Nanobody mutations and predicted binding to ribosomal RNA small subunit methyltransferase E

The target is ribosomal RNA small subunit methyltransferase E from an Acidobacteriota bacterium.

Target sequence: MRHRIYIDAIQPTVTVSGDEFHHSIRVVRLREGEAVEVFDRTGKMAHAIVESIARDQAVLKIGDEIASRESSLNITLAMAIIQMEKFELVLQKATELGVRAIIPLVTDRIELRAERYAGKHERWERILFEAVKQSGRSVVPAIESPASFDDVIALGGLKIVFDADASPSTVEPRDRVTLFIGPEGGWSERELALARDHGAHFQRLGPRRLRAETAAIVATAVIAARFADL

Starting nanobody, numbered sequentially along the chain: EVQLLESGGGEVQPGGSLRLSCAASGFTVGSNLISWYRQAPGKQREWVSEIYTNGFTYYAESVKGRFTISRDNAKNTLYLQMSSLRAEDTAVYYCAKLESGFWGRHKMHWGQGTLVTVKP

Computed backbone of the complex, before any changes:
Amino acid sequence: MRHRIYIDAIQPTVTVSGDEFHHSIRVVRLREGEAVEVFDRTGKMAHAIVESIARDQAVLKIGDEIASRESSLNITLAMAIIQMEKFELVLQKATELGVRAIIPLVTDRIELRAERYAGKHERWERILFEAVKQSGRSVVPAIESPASFDDVIALGGLKIVFDADASPSTVEPRDRVTLFIGPEGGWSERELALARDHGAHFQRLGPRRLRAETAAIVATAVIAARFADL
Amino acid sequence: EVQLLESGGGEVQPGGSLRLSCAASGFTVGSNLISWYRQAPGKQREWVSEIYTNGFTYYAESVKGRFTISRDNAKNTLYLQMSSLRAEDTAVYYCAKLESGFWGRHKMHWGQGTLVTVKP
């Protein structure tokens, strides 16, 4: 498999420097003339050749574009605030599963105060970027600021609320869906009523109670498989 | 303070086009999830479109293919380009921003709205 290099934008010739240069040349040890793939912030990919290597930068000659490897399925994962280490695991694994956006939720029953998430956006973007590179994706998911359940459930599109007490229901495949994962304490009656008012579908993930991070990863995988992405 | 000001509404014939603008202040459009909603006479407010911080856009099924949401970060402005307009698109259009915060129940910040009328 060819090595993949992130660039700002696909152009006929591109210079790579900084962290991407050091990883590609010093860690992976690419050589002049070697074939690689590039991807940019918009998710475009192309073939490229390492044209020259200097002390602190390399020049790539960009070739033909590569068709996107991203699924046509757009998953937004809206999940309740949980312990940071577990949330960061979810960022990593949801990215591997093809998620397009993640929204941390402030819900009635969260056990952590949301300000513990303050100042973490740059760290989360790095986690997502590394997961994109490792998984072979070309699109970095959005990580939004923490928002209330009330505001997020009012956004549009197909919405699926995962609730341990939900009756199983059938949801037809769609090209876009928002998955709602509650905290360990579950959803309040107020939140469930509000979800119904906004036309959300309810699902459960088997007969056993899952931890929130497990539920988030499993829900993403199940929906991706059901909607024919896996 | 967060403010949103919609403009560009008016009367249009069926099949026509309009471009709505939402001038924002008190926050950066490019760093926030922002949406368009509409409210037809006698109806509840409904979601139309949204744009995520990474630039992904989504649309209500009723407007998909006809409406395009976009933003201009230099002007701190959100747009809704509407084409192939129909009588059922007649509504007051609002832009809305999720409240950024860590406490309690938040409410979206709403603009005052701009009226779009598609003649019968």

All structures and binding outcomes here are computed, and none is measured.

The F102→Y + G104→K candidate looks like a better binder than the starting nanobody in the prediction. Both mutations lie in CDR3. Y102 still rests on target helix residues A114 and E115, although it gives up the phenylalanine's contacts with A118 and P146. Where the glycine only grazes target V106, K104 packs against it and hydrogen bonds to the backbone of target D108. This added hold on a target loop may explain the gain, but neither mutation is tested alone. Both enter the parent sequence, the best design so far and the basis for the next candidate.

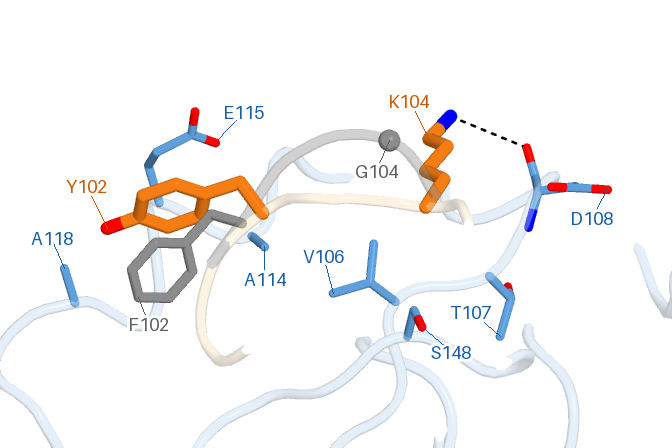
F102→Y + G104→K near target V106, D108, A114 and E115, with old side chains gray, new ones orange and target residues blue. Each close-up shows one of several predicted models, with close polar atoms joined by dashes; only those that persist from model to model count as bonds in the text.

What S35→N + Y52→A produces is weaker predicted binding, so the parent sequence stays. Position 35 in CDR1 makes only marginal contact with target L155 in either form. In CDR2, Y52 lies across target T76, A101, I103, A142 and E144 and hydrogen bonds to R176, whereas alanine just reaches A142 and E144. Binder Y58 also loses its hydrogen bond to target N74. Removal of the broad aromatic contact is the likelier cause.

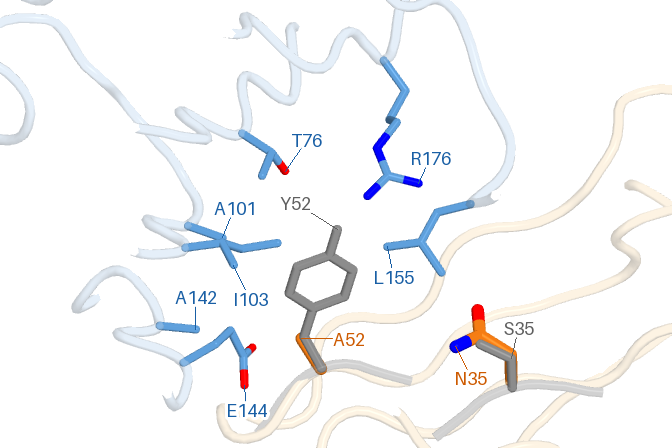
S35→N + Y52→A with target T76, A101, I103, A142, E144, L155 and R176.

Relative to the parent sequence, N54→F + Y102→D is predicted to make the nanobody a far poorer binder, and the pair is dropped. In the parent, N54 of CDR2 hydrogen bonds to the backbone of target R100 and V140 and touches A142, while binder Y102 covers target A114 and E115. Phenylalanine cannot form those bonds, and aspartate could put a negative charge beside E115. Both explanations are inferences, since the candidate cannot be placed reliably on the target.

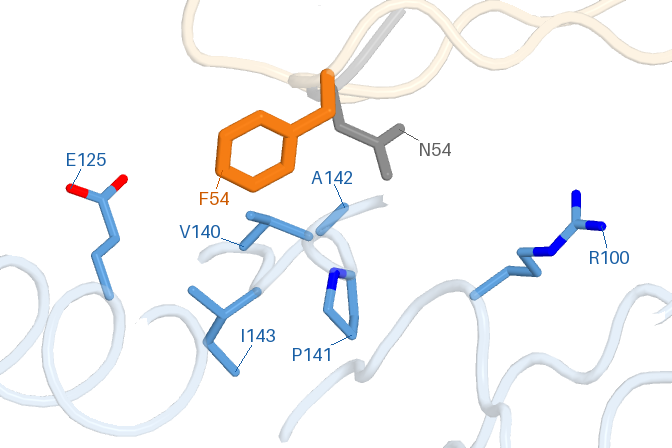
N54→F laid onto the parent's pose, near target R100, V140 and A142.

In silico, the affinity of the K104→W + R105→E candidate declines sharply relative to the parent sequence, which is retained. The parent's K104 holds target V106 and D108, and its R105 forms a salt bridge with D108 while lying against the like-charged target R190. Neither replacement keeps a stable contact, and the bond from binder Y58 to target N74 disappears. Glutamate might seem a good partner for R190, but the result suggests that this part of CDR3 is better served by positive charge near D108.

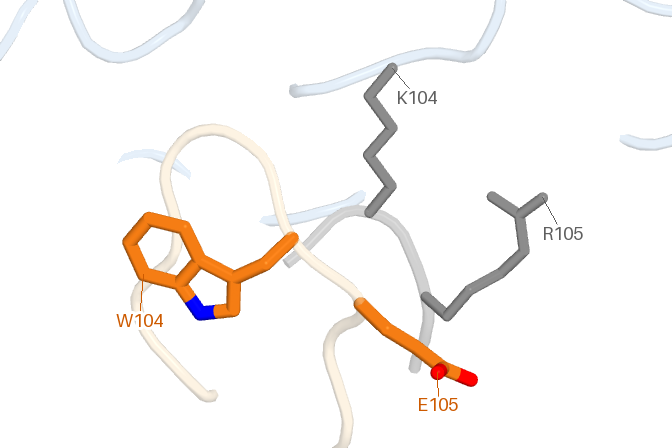
K104→W + R105→E, with the parent nanobody laid onto the candidate's pose.

For the L98→K + Y102→G candidate, we would expect binding to be much weaker than the parent's, and it is set aside. In the parent's CDR3, L98 lies against target D151, and Y102 against target A114 and E115. Lysine could in principle pair with D151, but no dependable binding arrangement emerges. Losing the tyrosine ring, introducing a charge at a packed position, or both may be responsible.

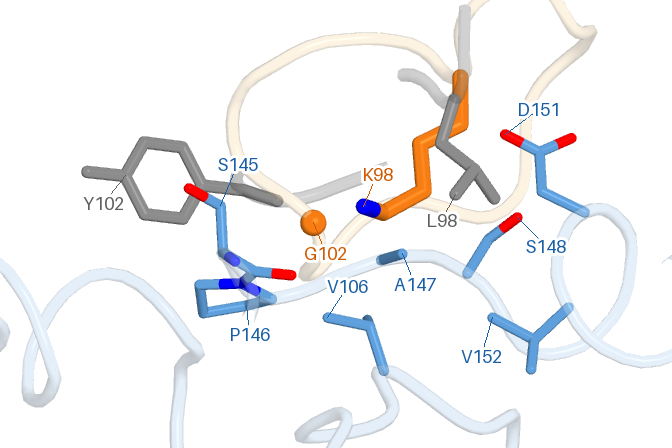
L98→K + Y102→G laid onto the parent's pose, near target V106, P146, A147 and D151.

If the nanobody is given N54→D, it is predicted to bind far worse, so asparagine stays. Aspartate is nearly the same size, but it is charged and lacks the amide's hydrogen bond donor. It probably cannot reproduce the bonds to the backbone of target R100 and V140, although the candidate's position is too uncertain to confirm this.

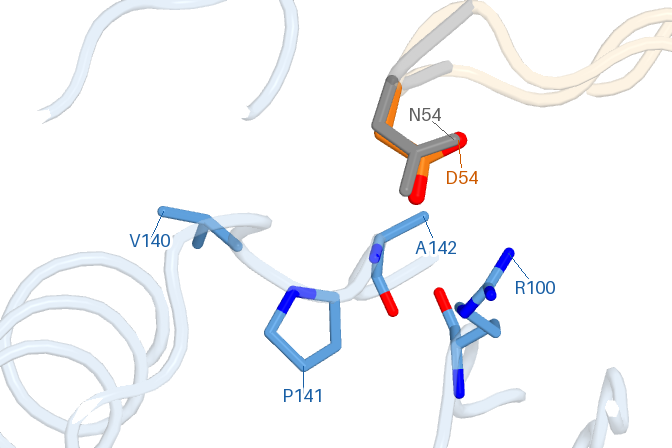
N54→D laid onto the parent's pose, near target R100, V140, P141 and A142.

The modelled Y58→W candidate looks like a much worse binder than the parent sequence and is not kept. Y58 in CDR2 hydrogen bonds to target N74 and packs against both N74 and R176. The tryptophan version has no trustworthy placement. Aromatic character alone appears insufficient here, perhaps because the larger ring fits poorly or the hydroxyl is needed.

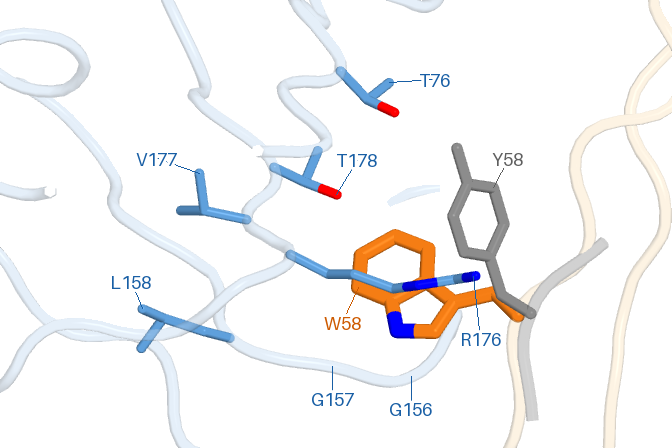
Y58→W with target T76, G156, G157, R176 and T178.

Y52→N + S100→R produces much weaker computed binding, and the parent is unchanged. Asparagine is too small to cover the target surface that Y52 spans, including T76, A101 and I103. In CDR3, arginine adds bulk and charge where serine only brushes target S145 and P146. The new contacts cannot be assigned, but the result is consistent with the earlier candidate lacking the Y52 ring.

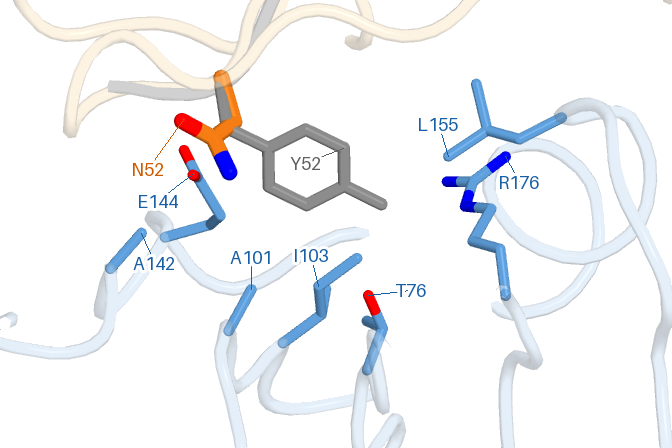
Y52→N laid onto the parent's pose, near target T76, A101, I103, E144 and R176.

Relative to the parent sequence, E50→Y + T53→A makes the nanobody a far poorer predicted binder, and neither mutation is adopted. In the parent's CDR2, E50 forms a salt bridge with target R176 and touches L155, while T53 hydrogen bonds to target E144 through both backbone and side chain. The mutations remove the charge and the threonine hydroxyl together, which may be why no convincing complex is obtained.

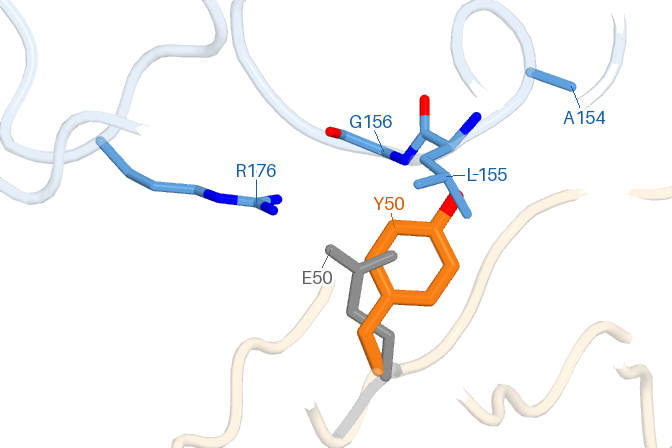
E50→Y laid onto the parent's pose, near target L155, G156 and R176.

In silico, the affinity of the H106→G candidate improves over the parent's. The CDR3 histidine makes only glancing contact with target S148 and D151, whereas glycine forms a backbone hydrogen bond to S148. Removing a side chain that contributes little plausibly lets the main chain bend or approach more closely. G106 joins Y102 and K104 in the parent sequence.

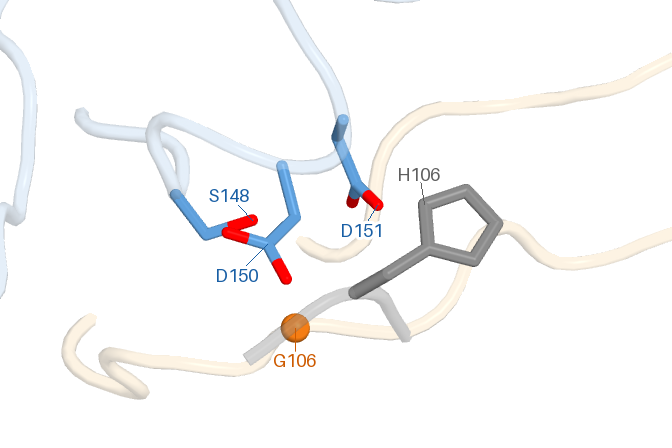
H106→G with target S148, D150 and D151.

For N54→W, we would expect binding to be far weaker than that of the updated parent, which stands. A bulky indole replaces the small amide that bonds to the backbone of target R100 and V140. The candidate's placement is unresolved, but the outcome suggests, as with aspartate and phenylalanine, that this site favors a compact, neutral hydrogen bond donor.

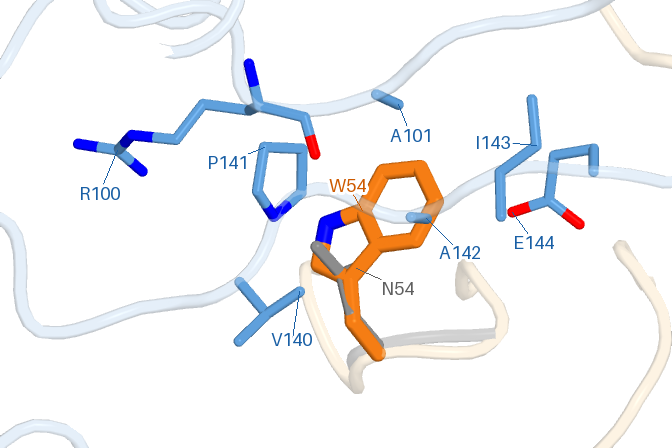
N54→W laid onto the parent's pose, near target R100, A101, V140 and A142.

Given T53→Y + G101→M, the nanobody is expected to bind much worse, and the pair is discarded. The parent's T53 hydrogen bonds to target E144, and G101 in CDR3 bonds backbone to backbone with target P146. Larger side chains could crowd either close approach, though the prediction offers no reliable geometry to distinguish the two.

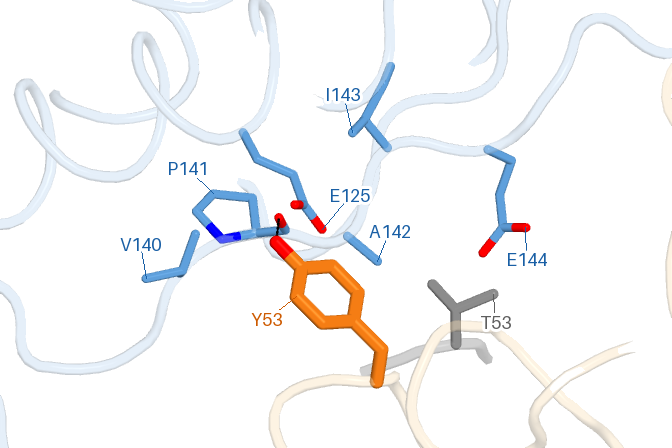
T53→Y with target V140, A142, I143 and E144.

The N32→F candidate looks like a worse binder than the parent sequence in the model and is not carried forward. In CDR1, asparagine skims target E144, and phenylalanine does little more, lightly touching E144 and S145. These contacts do not explain the decline, which may instead reflect a shift in CDR3. Binder Y102 leaves target A114, gaining a backbone bond to E115 and contacts with Y117 and S145. Meanwhile, binder E99 loses its backbone bond to target D151, and binder K104 no longer packs against target V106.

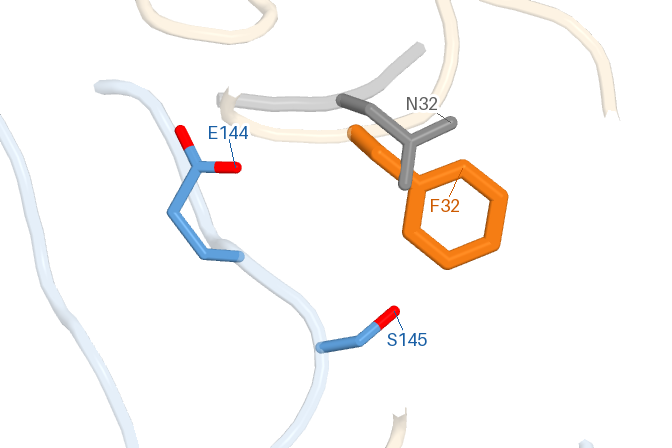
N32→F with target E144 and S145.

What E50→Y + F56→N produces is far weaker predicted binding, leaving the parent in place. The salt bridge from binder E50 to target R176 is again forfeited, along with the CDR2 phenyl ring that lies on target R100 and V139. No credible bound arrangement results. Both candidates carrying Y50 fare badly, which points toward a need for glutamate without isolating it.

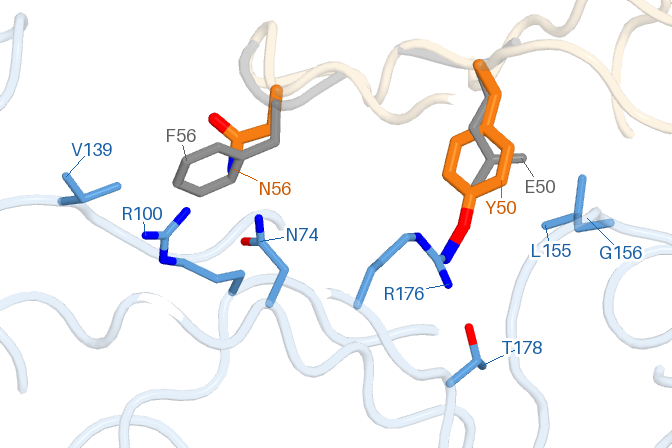
E50→Y + F56→N with target R100, V139, L155 and R176.

Relative to the parent sequence, F56→Y + Y102→K makes the nanobody a much poorer binder in the prediction, and it is rejected. Y56 preserves the contacts with target R100 and V139. K102, however, loses the tyrosine's packing against target A114, E115 and A118 and merely grazes V106. Binder K104 also loses its packing on V106, and the salt bridge from binder R105 to target D108 breaks. The damage centers on CDR3, making position 102 the more probable source.

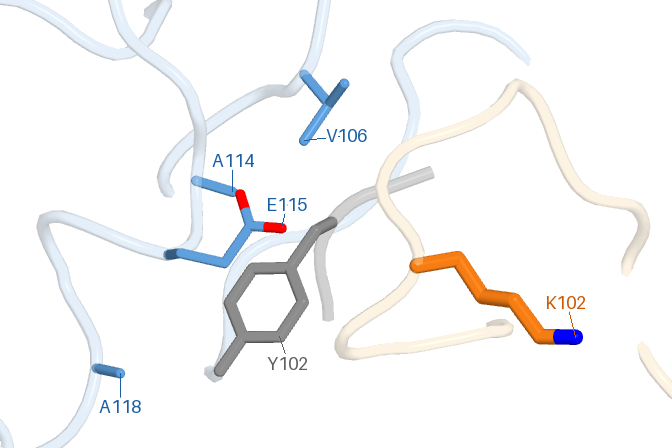
Y102→K with target V106, A114, E115 and A118.

In silico, the affinity of the F56→D + L98→M candidate improves over the parent's, and both mutations are kept. D56 exchanges packing against target R100 and V139 for a salt bridge with R100. The flexible M98 retains leucine's contact with target D151 and also reaches A147 and V152. Elsewhere, framework W47 gains contact with target L155, while binder N54 loses its bond to the target V140 backbone. Charge pairing and broader packing may both contribute, but their effects are not separated.

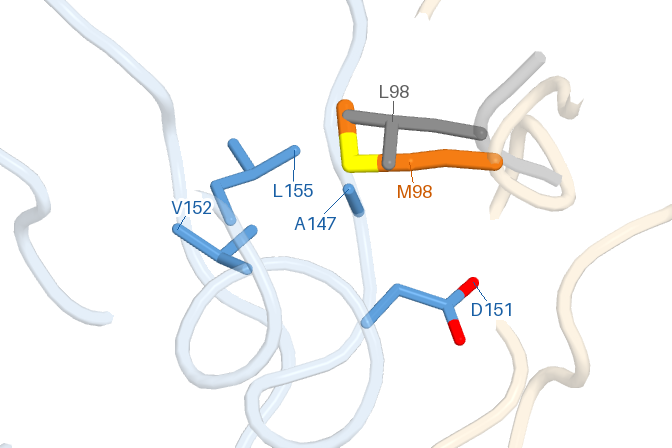
L98→M with target A147, D151, V152 and L155.

The best design overall carries F56→D + L98→M + F102→Y + G104→K + H106→G. It is predicted to bind far better than the starting nanobody, and its interface is modelled with confidence.

Final sequence: EVQLLESGGGEVQPGGSLRLSCAASGFTVGSNLISWYRQAPGKQREWVSEIYTNGDTYYAESVKGRFTISRDNAKNTLYLQMSSLRAEDTAVYYCAKMESGYWKRGKMHWGQGTLVTVKP

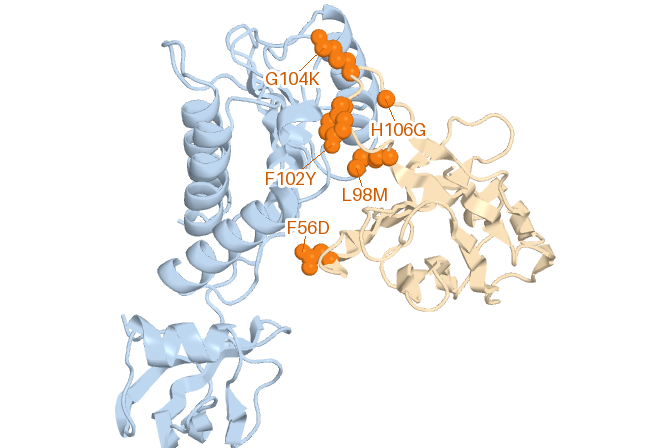
The whole final complex, with the target pale blue, the nanobody pale orange and side chains that differ from the start as orange spheres.

The predictions favor an interface carried mainly by CDR2 and CDR3. In CDR2, they favor acidic residues at 50 and 56 opposite target R176 and R100, tyrosines at 52 and 58 that combine packing with hydrogen bonding, and a small hydroxyl side chain at 53 for target E144. Asparagine is preferred at 54 over every replacement tried, although the final model retains only its packing against target A142, so its hydrogen bonds may not be the whole reason.

In CDR3, the favored pattern is a flexible hydrophobic residue at 98, an aromatic ring at 102 against target A114 and E115, and basic residues at 104 and 105 beside target D108. Glycines at 101 and 106 bond through the backbone to target P146 and S148. Single mutations argue against aspartate or tryptophan at 54, tryptophan at 58 and phenylalanine at 32. Paired mutations argue, less directly, against removing the rings at 52 and 102, enlarging 53 or 101, and giving up the charges at 50, 104 and 105.